# Minibinder variants against bacterial cytidine deaminase

The target is a bacterial cytidine deaminase.

Target sequence: MTKIPVGGETELPPEGEALLEAARAVQSRAYAPYSRFLVAAALRDENGMIHVGVNVENAAYPNGTCAETAAITAMVTAGAREIAAIAIVGGKGDFCPPCGACRQRIREFARPSALIFLSDENSQRRVHTLGELLPESFGPAHLLSNS

Starting binder sequence: GSELRYYERLLRKLMDKYYRIFYEYLGIQAQVRKNGGNASKKTVKRLKKLRKKLRKLSRKIYKVMAIVAQLRNQ

Structure prediction before any mutation:
């Protein structure tokens, strides 16, 4: 059995590159004085529009807001309701996948086939589907009868 | 007019083919990750083949995108 490197991927669809670039462009605006871990997210909605967000920490830690949530609220404020794809860039080192809570927040507005693009500090790229990161997930259909 | 519509339809067809292959590629990669990064020789060959197809399609897509962008500027 041959091991395949866990690290980055070189083949992204063009929209993935655009989303990673959009997230990188706002990453330095993150407010993270306590962790120093600057995270940015960029998502594309059902109308093709890009929304960005950065993490905003709080001295009372449970009150912090992740970058993904910020991007989602921007999308909803603009009138859109579906995440077609999302890119996340994080601080230093390895890839910064969304945490468990943020995976569930994405799931509220995304199908399991939605693409999650990640980039590490060295511009290596990785792609997951939401379904890979949050299998057998609870979603709106479990509370809404095919709305 | 009609030249722009032709290349827009071509771009859509190329993108559809790209994503069908891309999702197969992602599915295989996800299985390999579940298996601790271990893959059979057959799986490694399949990933290399899909990667080659995606690179070839990507080059064609970027060329057609450039044509569409140029035609939209006329």
């Amino acid at each position: 059995m041959t091991k395949i490197p866990v690290g980055g991927e070189t083949e992204l669809p063009p929209e993935g590159e655009a989303l990673l670039e959009a997230a990188r462009a706002v990453q330095s605006r993150a407010y993270a004085p306590y962790s120093r871990f600057l995270v940015a997210a960029a998502l594309r909605d059902e109308n093709g529009m890009i929304h960005v967000g950065v993490n905003v920490e709080n001295a009372a830690y449970p009150n912090g807001t992740c970058a993904e949530t910020a991007a989602i609220t921007a999308m909803v404020t603009a009138g859109a309701r579906e995440i077609a794809a999302i890119a996340i860039v994080g601080g230093k080192g390895d890839f910064c996948p969304p945490c468990g809570a943020c995976r569930q927040r994405i799931r509220e507005f995304a199908r399991p086939s939605a693409l999650i693009f990640l980039s590490d500090e060295n511009s290596q790229r990785r792609v997951h589907t939401l379904g890979e990161l949050l299998p057998e997930s609870f979603g709106p259909a479990h509370l809404l009868s095919n709305s | 007019g009609s030249e722009l519509r032709y290349y827009e339809r071509l771009l859509r067809k190329l993108m559809d083919k790209y994503y069908r292959i891309f999702y197969e590629y992602l599915g295989i990669q996800a299985q390999v990750r579940k298996n601790g990064g271990n893959a059979s020789k057959k799986t490694v060959k399949r990933l290399k083949k899909l990667r080659k197809k995606l690179r070839k399609l990507s080059r064609k897509i970027y060329k057609v995108m450039a044509i569409v962008a140029q035609l939209r500027n006329q």

Every structure and effect described here is a computational prediction, and none has been confirmed by experiment.

## Step 1: Ala39Ile

Ala39, in the loop between the binder's two helices, makes a backbone hydrogen bond with target Thr2 and rests against target Ile4. The predicted verdict on Ala39Ile is strongly detrimental, so the starting design remains the incumbent. The variant cannot be placed reliably on the target; branching close to the backbone may suit this loop poorly.

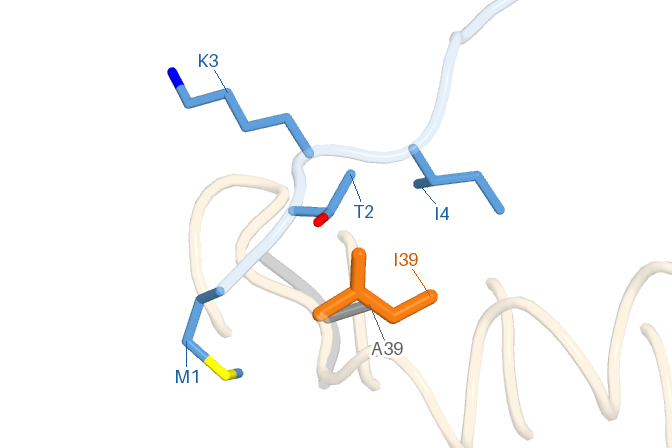
Ala39Ile, with the old side chain in gray, the new one in orange, and target Met1 to Ile4 in blue. Dashes in these pictures mark polar contacts in a single prediction; the text counts only contacts that most of the models share.

## Step 2: Ala39Trp

The same alanine, beside target Thr2 and Ile4, becomes tryptophan. Modelling suggests much poorer binding, and the mutation is dropped. Again no dependable bound arrangement emerges, so it is only an inference that the loop, as it sits here, lacks room for a larger residue.

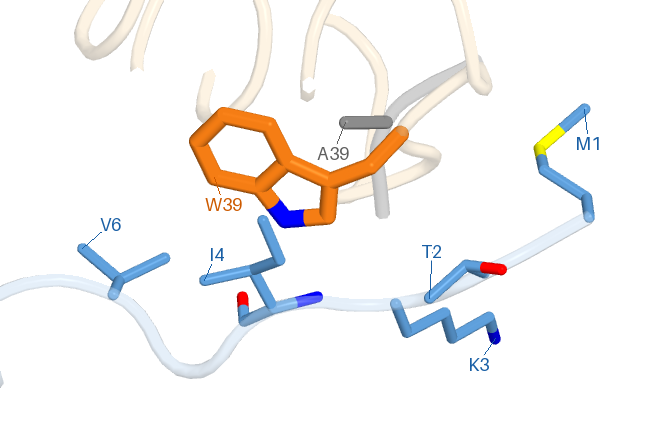
Ala39Trp with target Met1 to Ile4 and Val6.

## Step 3: Ala30Ile

Ala30, in binder helix 1, touches target Glu132. What Ala30Ile does is greatly boost predicted binding, making this variant the incumbent.

Isoleucine still meets Glu132 and may cover the nonpolar stem of its side chain more fully. Elsewhere, binder Tyr25 gains contact with target Glu11 and binder Gln29 hydrogen-bonds to target Thr10, while some other contacts lapse. Part of the benefit may therefore come from the binder settling differently.

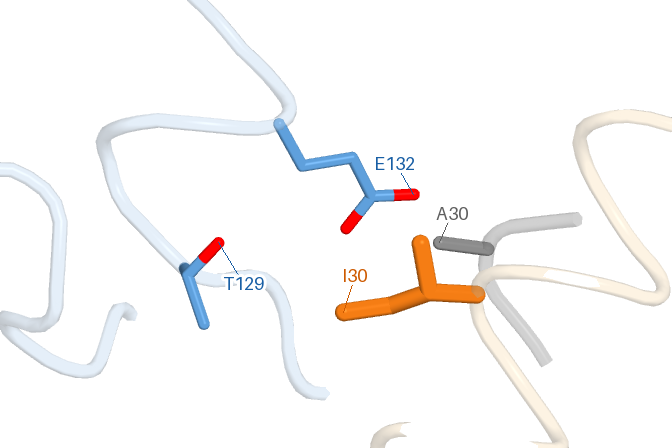
Ala30Ile with target Thr129 and Glu132.

## Step 4: Arg20Pro

Arg20, in binder helix 1, has no lasting contact with the target. Swapped into the incumbent, Arg20Pro leaves predicted binding about the same and is not kept. Proline makes no lasting contact either, which may explain the indifference, although it normally strains a helix.

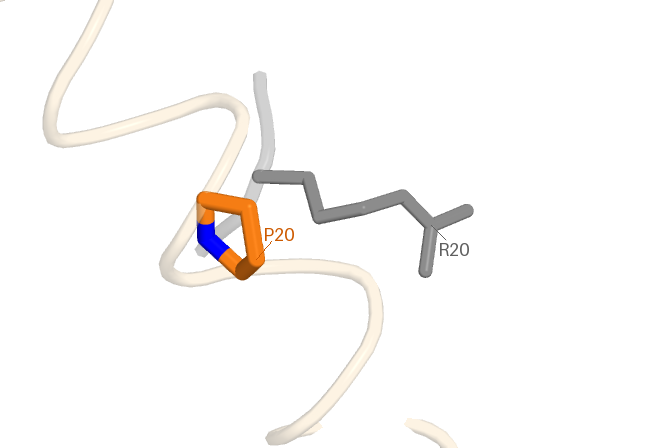
Arg20Pro, with no target residue near enough to draw.

## Step 5: Ile30His

Binder Ile30 lies against target Glu132. With histidine there, the binder ends up binding far worse in the prediction, so isoleucine stays. Histidine keeps the contact and even adds a hydrogen bond to Glu132, but binder Arg33 loses its bond to the backbone of target Val127. Nonpolar bulk seems more useful here than a polar partner.

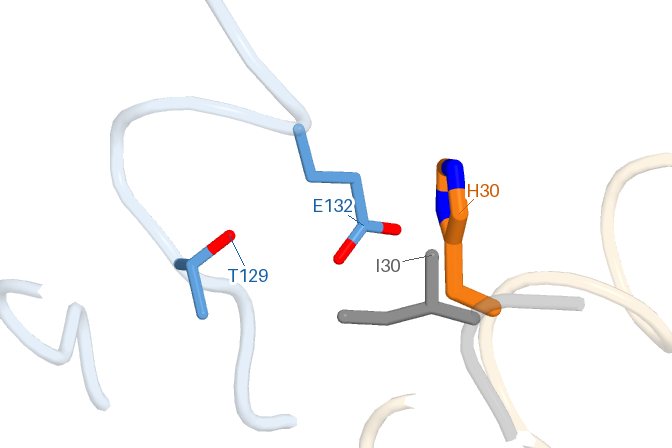
Ile30His with target Thr129 and Glu132.

## Step 6: Tyr18Asp

Tyr18, in binder helix 1, hydrogen-bonds to the backbone of target Leu12 and lies over Leu12 and Pro13. With Tyr18Asp, the binder is expected to bind far less tightly, and the incumbent stands. No trustworthy complex is obtained. A short, charged aspartate probably can neither cover this nonpolar patch nor replace the hydroxyl as a hydrogen-bond donor.

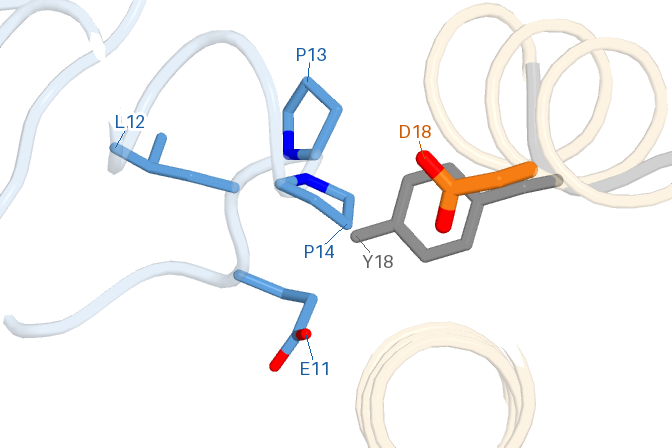
Tyr18Asp overlaid on the earlier design's pose, with target Glu11 to Pro14.

## Step 7: Leu26Gln

Leu26, in binder helix 1, sits against target Val127. Leu26Gln is computed to be severely detrimental and is discarded. The binder's placement becomes uncertain, plausibly because a polar amide is costly to bury against valine.

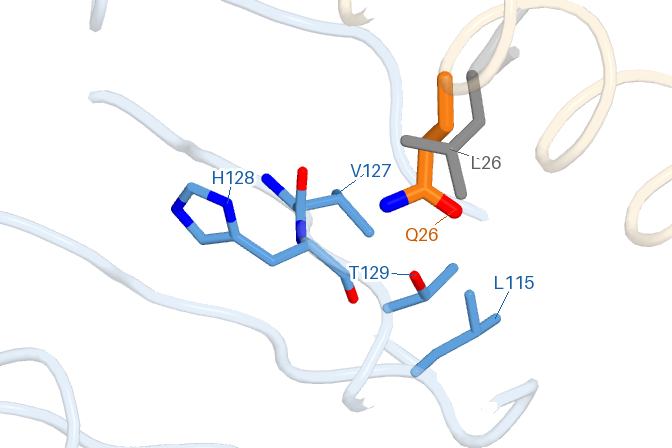
Leu26Gln overlaid on the earlier design's pose, with target Leu115 and Val127 to Thr129.

## Step 8: Ser58Lys

Ser58, in binder helix 2, only grazes target Glu11 and Pro14. Modelling Ser58Lys suggests better binding, and it joins Ala30Ile in the incumbent.

Lysine forms salt bridges with target Glu11 and Glu17, hydrogen-bonds to the Leu12 backbone and leans on Pro14. Its flexible hydrocarbon chain appears to suit the proline while carrying a positive charge to acidic groups beyond serine's reach.

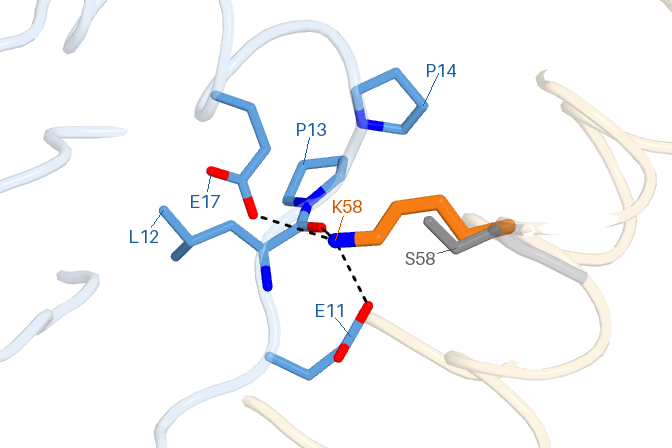
Ser58Lys with target Glu11 to Pro14 and Glu17.

## Step 9: Lys58Tyr

Tyrosine replaces the binder lysine that engages target Glu11, Leu12, Pro14 and Glu17. The effect is to reduce predicted binding sharply, so lysine is retained. Of those partners, tyrosine keeps only Pro14, suggesting that the charged and polar contacts supply much of this position's value.

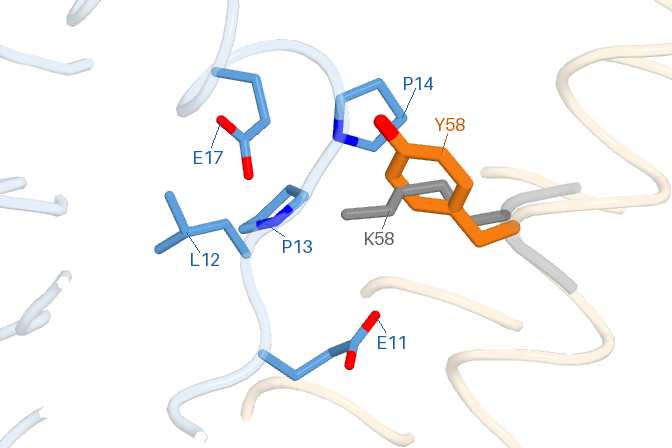
Lys58Tyr with target Glu11 to Pro14 and Glu17.

## Step 10: Arg55Asp

Arg55, in binder helix 2, forms salt bridges with target Glu9 and Glu11. Introduced into the incumbent, Arg55Asp impairs modelled binding and is set aside. Aspartate puts a negative charge near Glu11, probably turning attraction into repulsion.

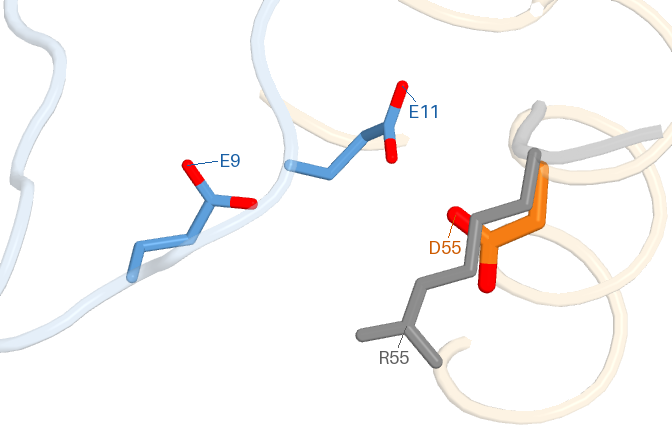
Arg55Asp with target Glu9 and Glu11.

## Step 11: Leu54Phe

Leu54, in binder helix 2, touches target Glu11. As for Leu54Phe, the binder ends up with much weaker predicted binding, and leucine stays. Phenylalanine still touches Glu11, but binder Tyr25 loses both its packing and its hydrogen bond with that residue. The larger ring may crowd Tyr25 out of place.

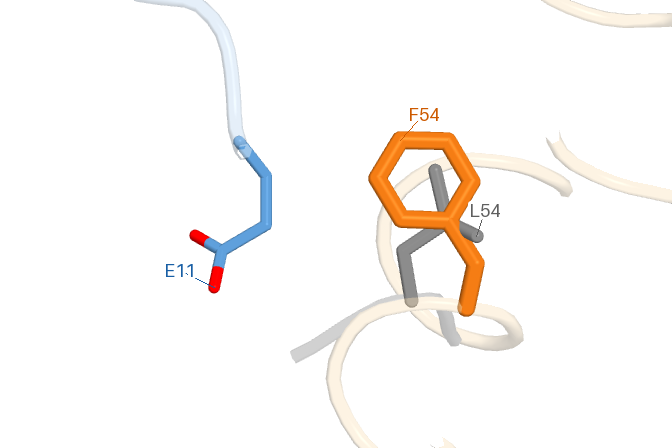
Leu54Phe with target Glu11.

## Step 12: Gly37Ala

In the incumbent's loop, Gly37 makes a backbone hydrogen bond with target Val6. With Gly37Ala, the binder is expected to bind about as tightly, and the mutation is not adopted. Alanine merely brushes Val6, which suggests that this particular hydrogen bond is dispensable.

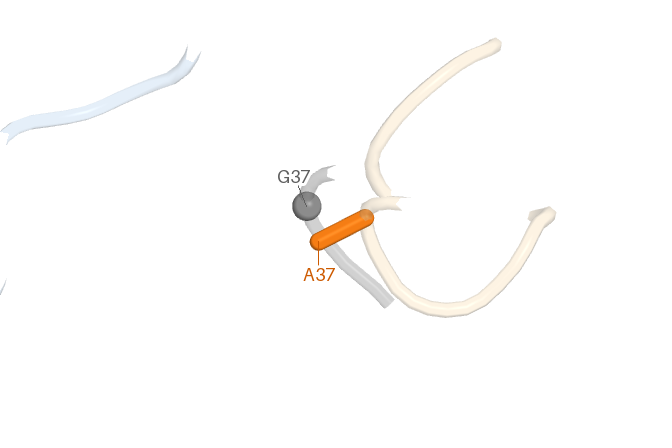
Gly37Ala, with no target residue near enough to draw.

## Step 13: Phe22Leu

Phe22, in binder helix 1, nestles among target Pro13, Leu115 and Val127. The computed verdict on Phe22Leu is highly detrimental, so phenylalanine remains. Leucine reaches only Pro13, and binder Tyr25 loses its hold on target Glu11. Being hydrophobic is apparently not enough: the side chain must also span the patch.

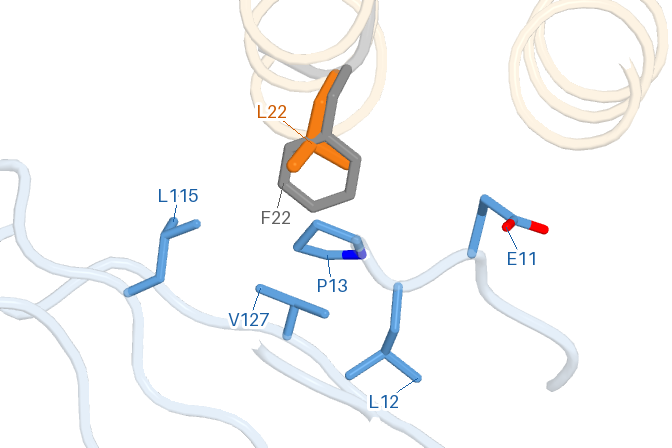
Phe22Leu with target Glu11 to Pro13, Leu115 and Val127.

## Step 14: Ala39Tyr

Binder Ala39 now pairs its backbone with target Ile4, rather than Thr2 as at the start. Modelling Ala39Tyr suggests essentially unchanged binding, and alanine is kept.

Tyrosine rests against target Val6, while binder Val32 and Gly37 lose their contacts there. Size alone thus cannot explain steps 1 and 2. The loop's shifted alignment may leave more room, but side chain and background both differ, so the cause is unresolved.

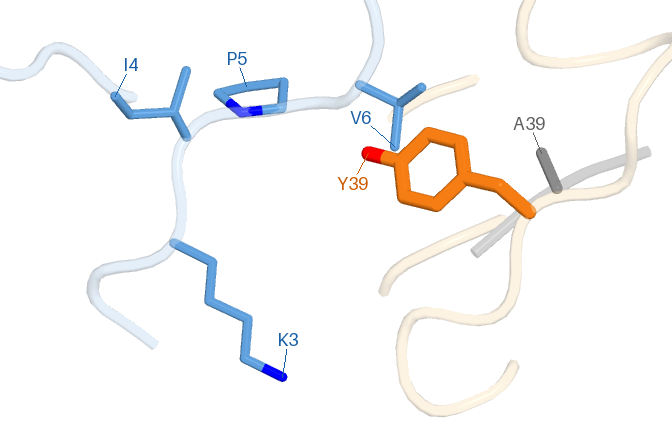
Ala39Tyr with target Lys3 to Val6.

## Step 15: Leu26Pro

Binder Leu26, still against target Val127, becomes proline. What this does is cut predicted binding drastically, and the incumbent stands. No reliable bound structure results. Proline probably both removes leucine's hydrophobic reach and distorts helix 1 where it faces the target.

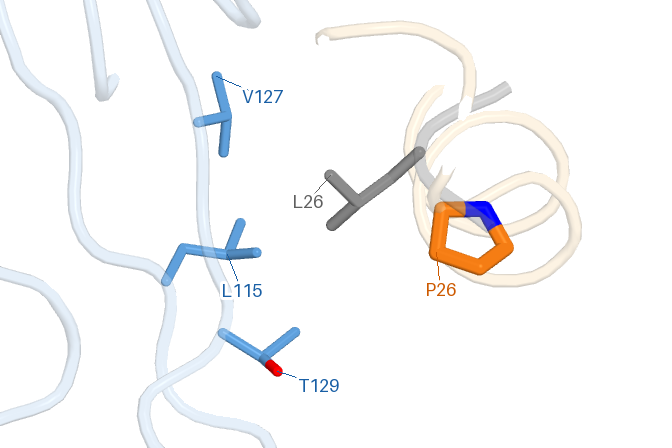
Leu26Pro overlaid on the earlier design's pose, with target Leu115, Val127 and Thr129.

## Step 16: Lys58Arg

Binder Lys58 bridges target Glu11 and Glu17 and contacts Leu12 and Pro14. Swapped into the incumbent, Lys58Arg weakens predicted binding and is not carried forward. Arginine keeps the Glu17 salt bridge and the Leu12 backbone bond but loses Glu11 and Pro14. Its broad, flat charged group seems to fit less well than lysine's compact tip.

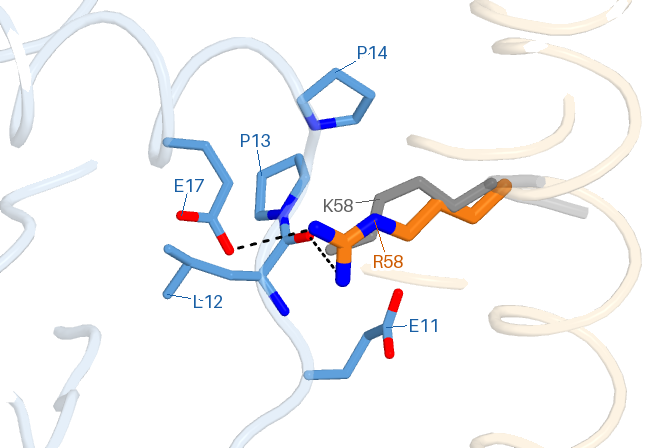
Lys58Arg with target Glu11 to Pro14 and Glu17.

## The overall best and what the target wants

The best design in the series is Ala30Ile/Ser58Lys, predicted to bind far better than the start, with a confidently modelled interface.

Final binder sequence: GSELRYYERLLRKLMDKYYRIFYEYLGIQIQVRKNGGNASKKTVKRLKKLRKKLRKLKRKIYKVMAIVAQLRNQ

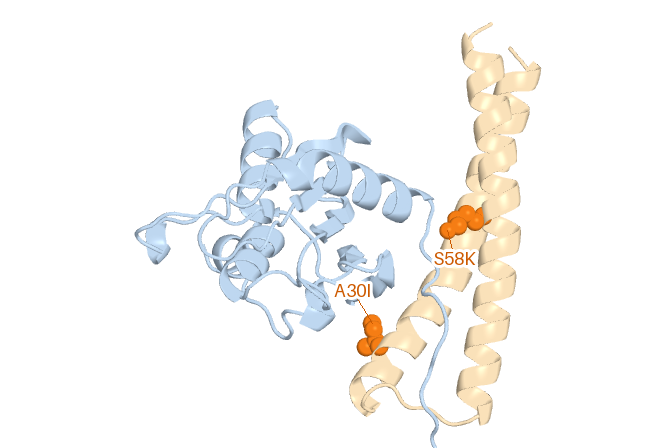
The final complex, with the target pale blue, the binder pale orange, and the Ala30Ile/Ser58Lys side chains as orange spheres.

On binder helix 1, the predictions favor aromatic residues at 18 and 22 and leucine at 26, covering the target's nonpolar Pro13, Leu115 and Val127. At binder position 30, they prefer isoleucine to alanine or histidine, even beside the target's charged Glu132.

On helix 2, they favor positive charge facing target Glu9, Glu11 and Glu17, with arginine at 55 and specifically lysine at 58, alongside leucine at 54. In the binder's loop, alanine is the safest choice at 39, where tolerance of larger residues varies, while 37 accepts glycine or alanine.

The predictions argue against aspartate at binder position 18 or 55, a smaller side chain at 22, a polar residue or proline at 26, and aromatic rings at 54 or 58.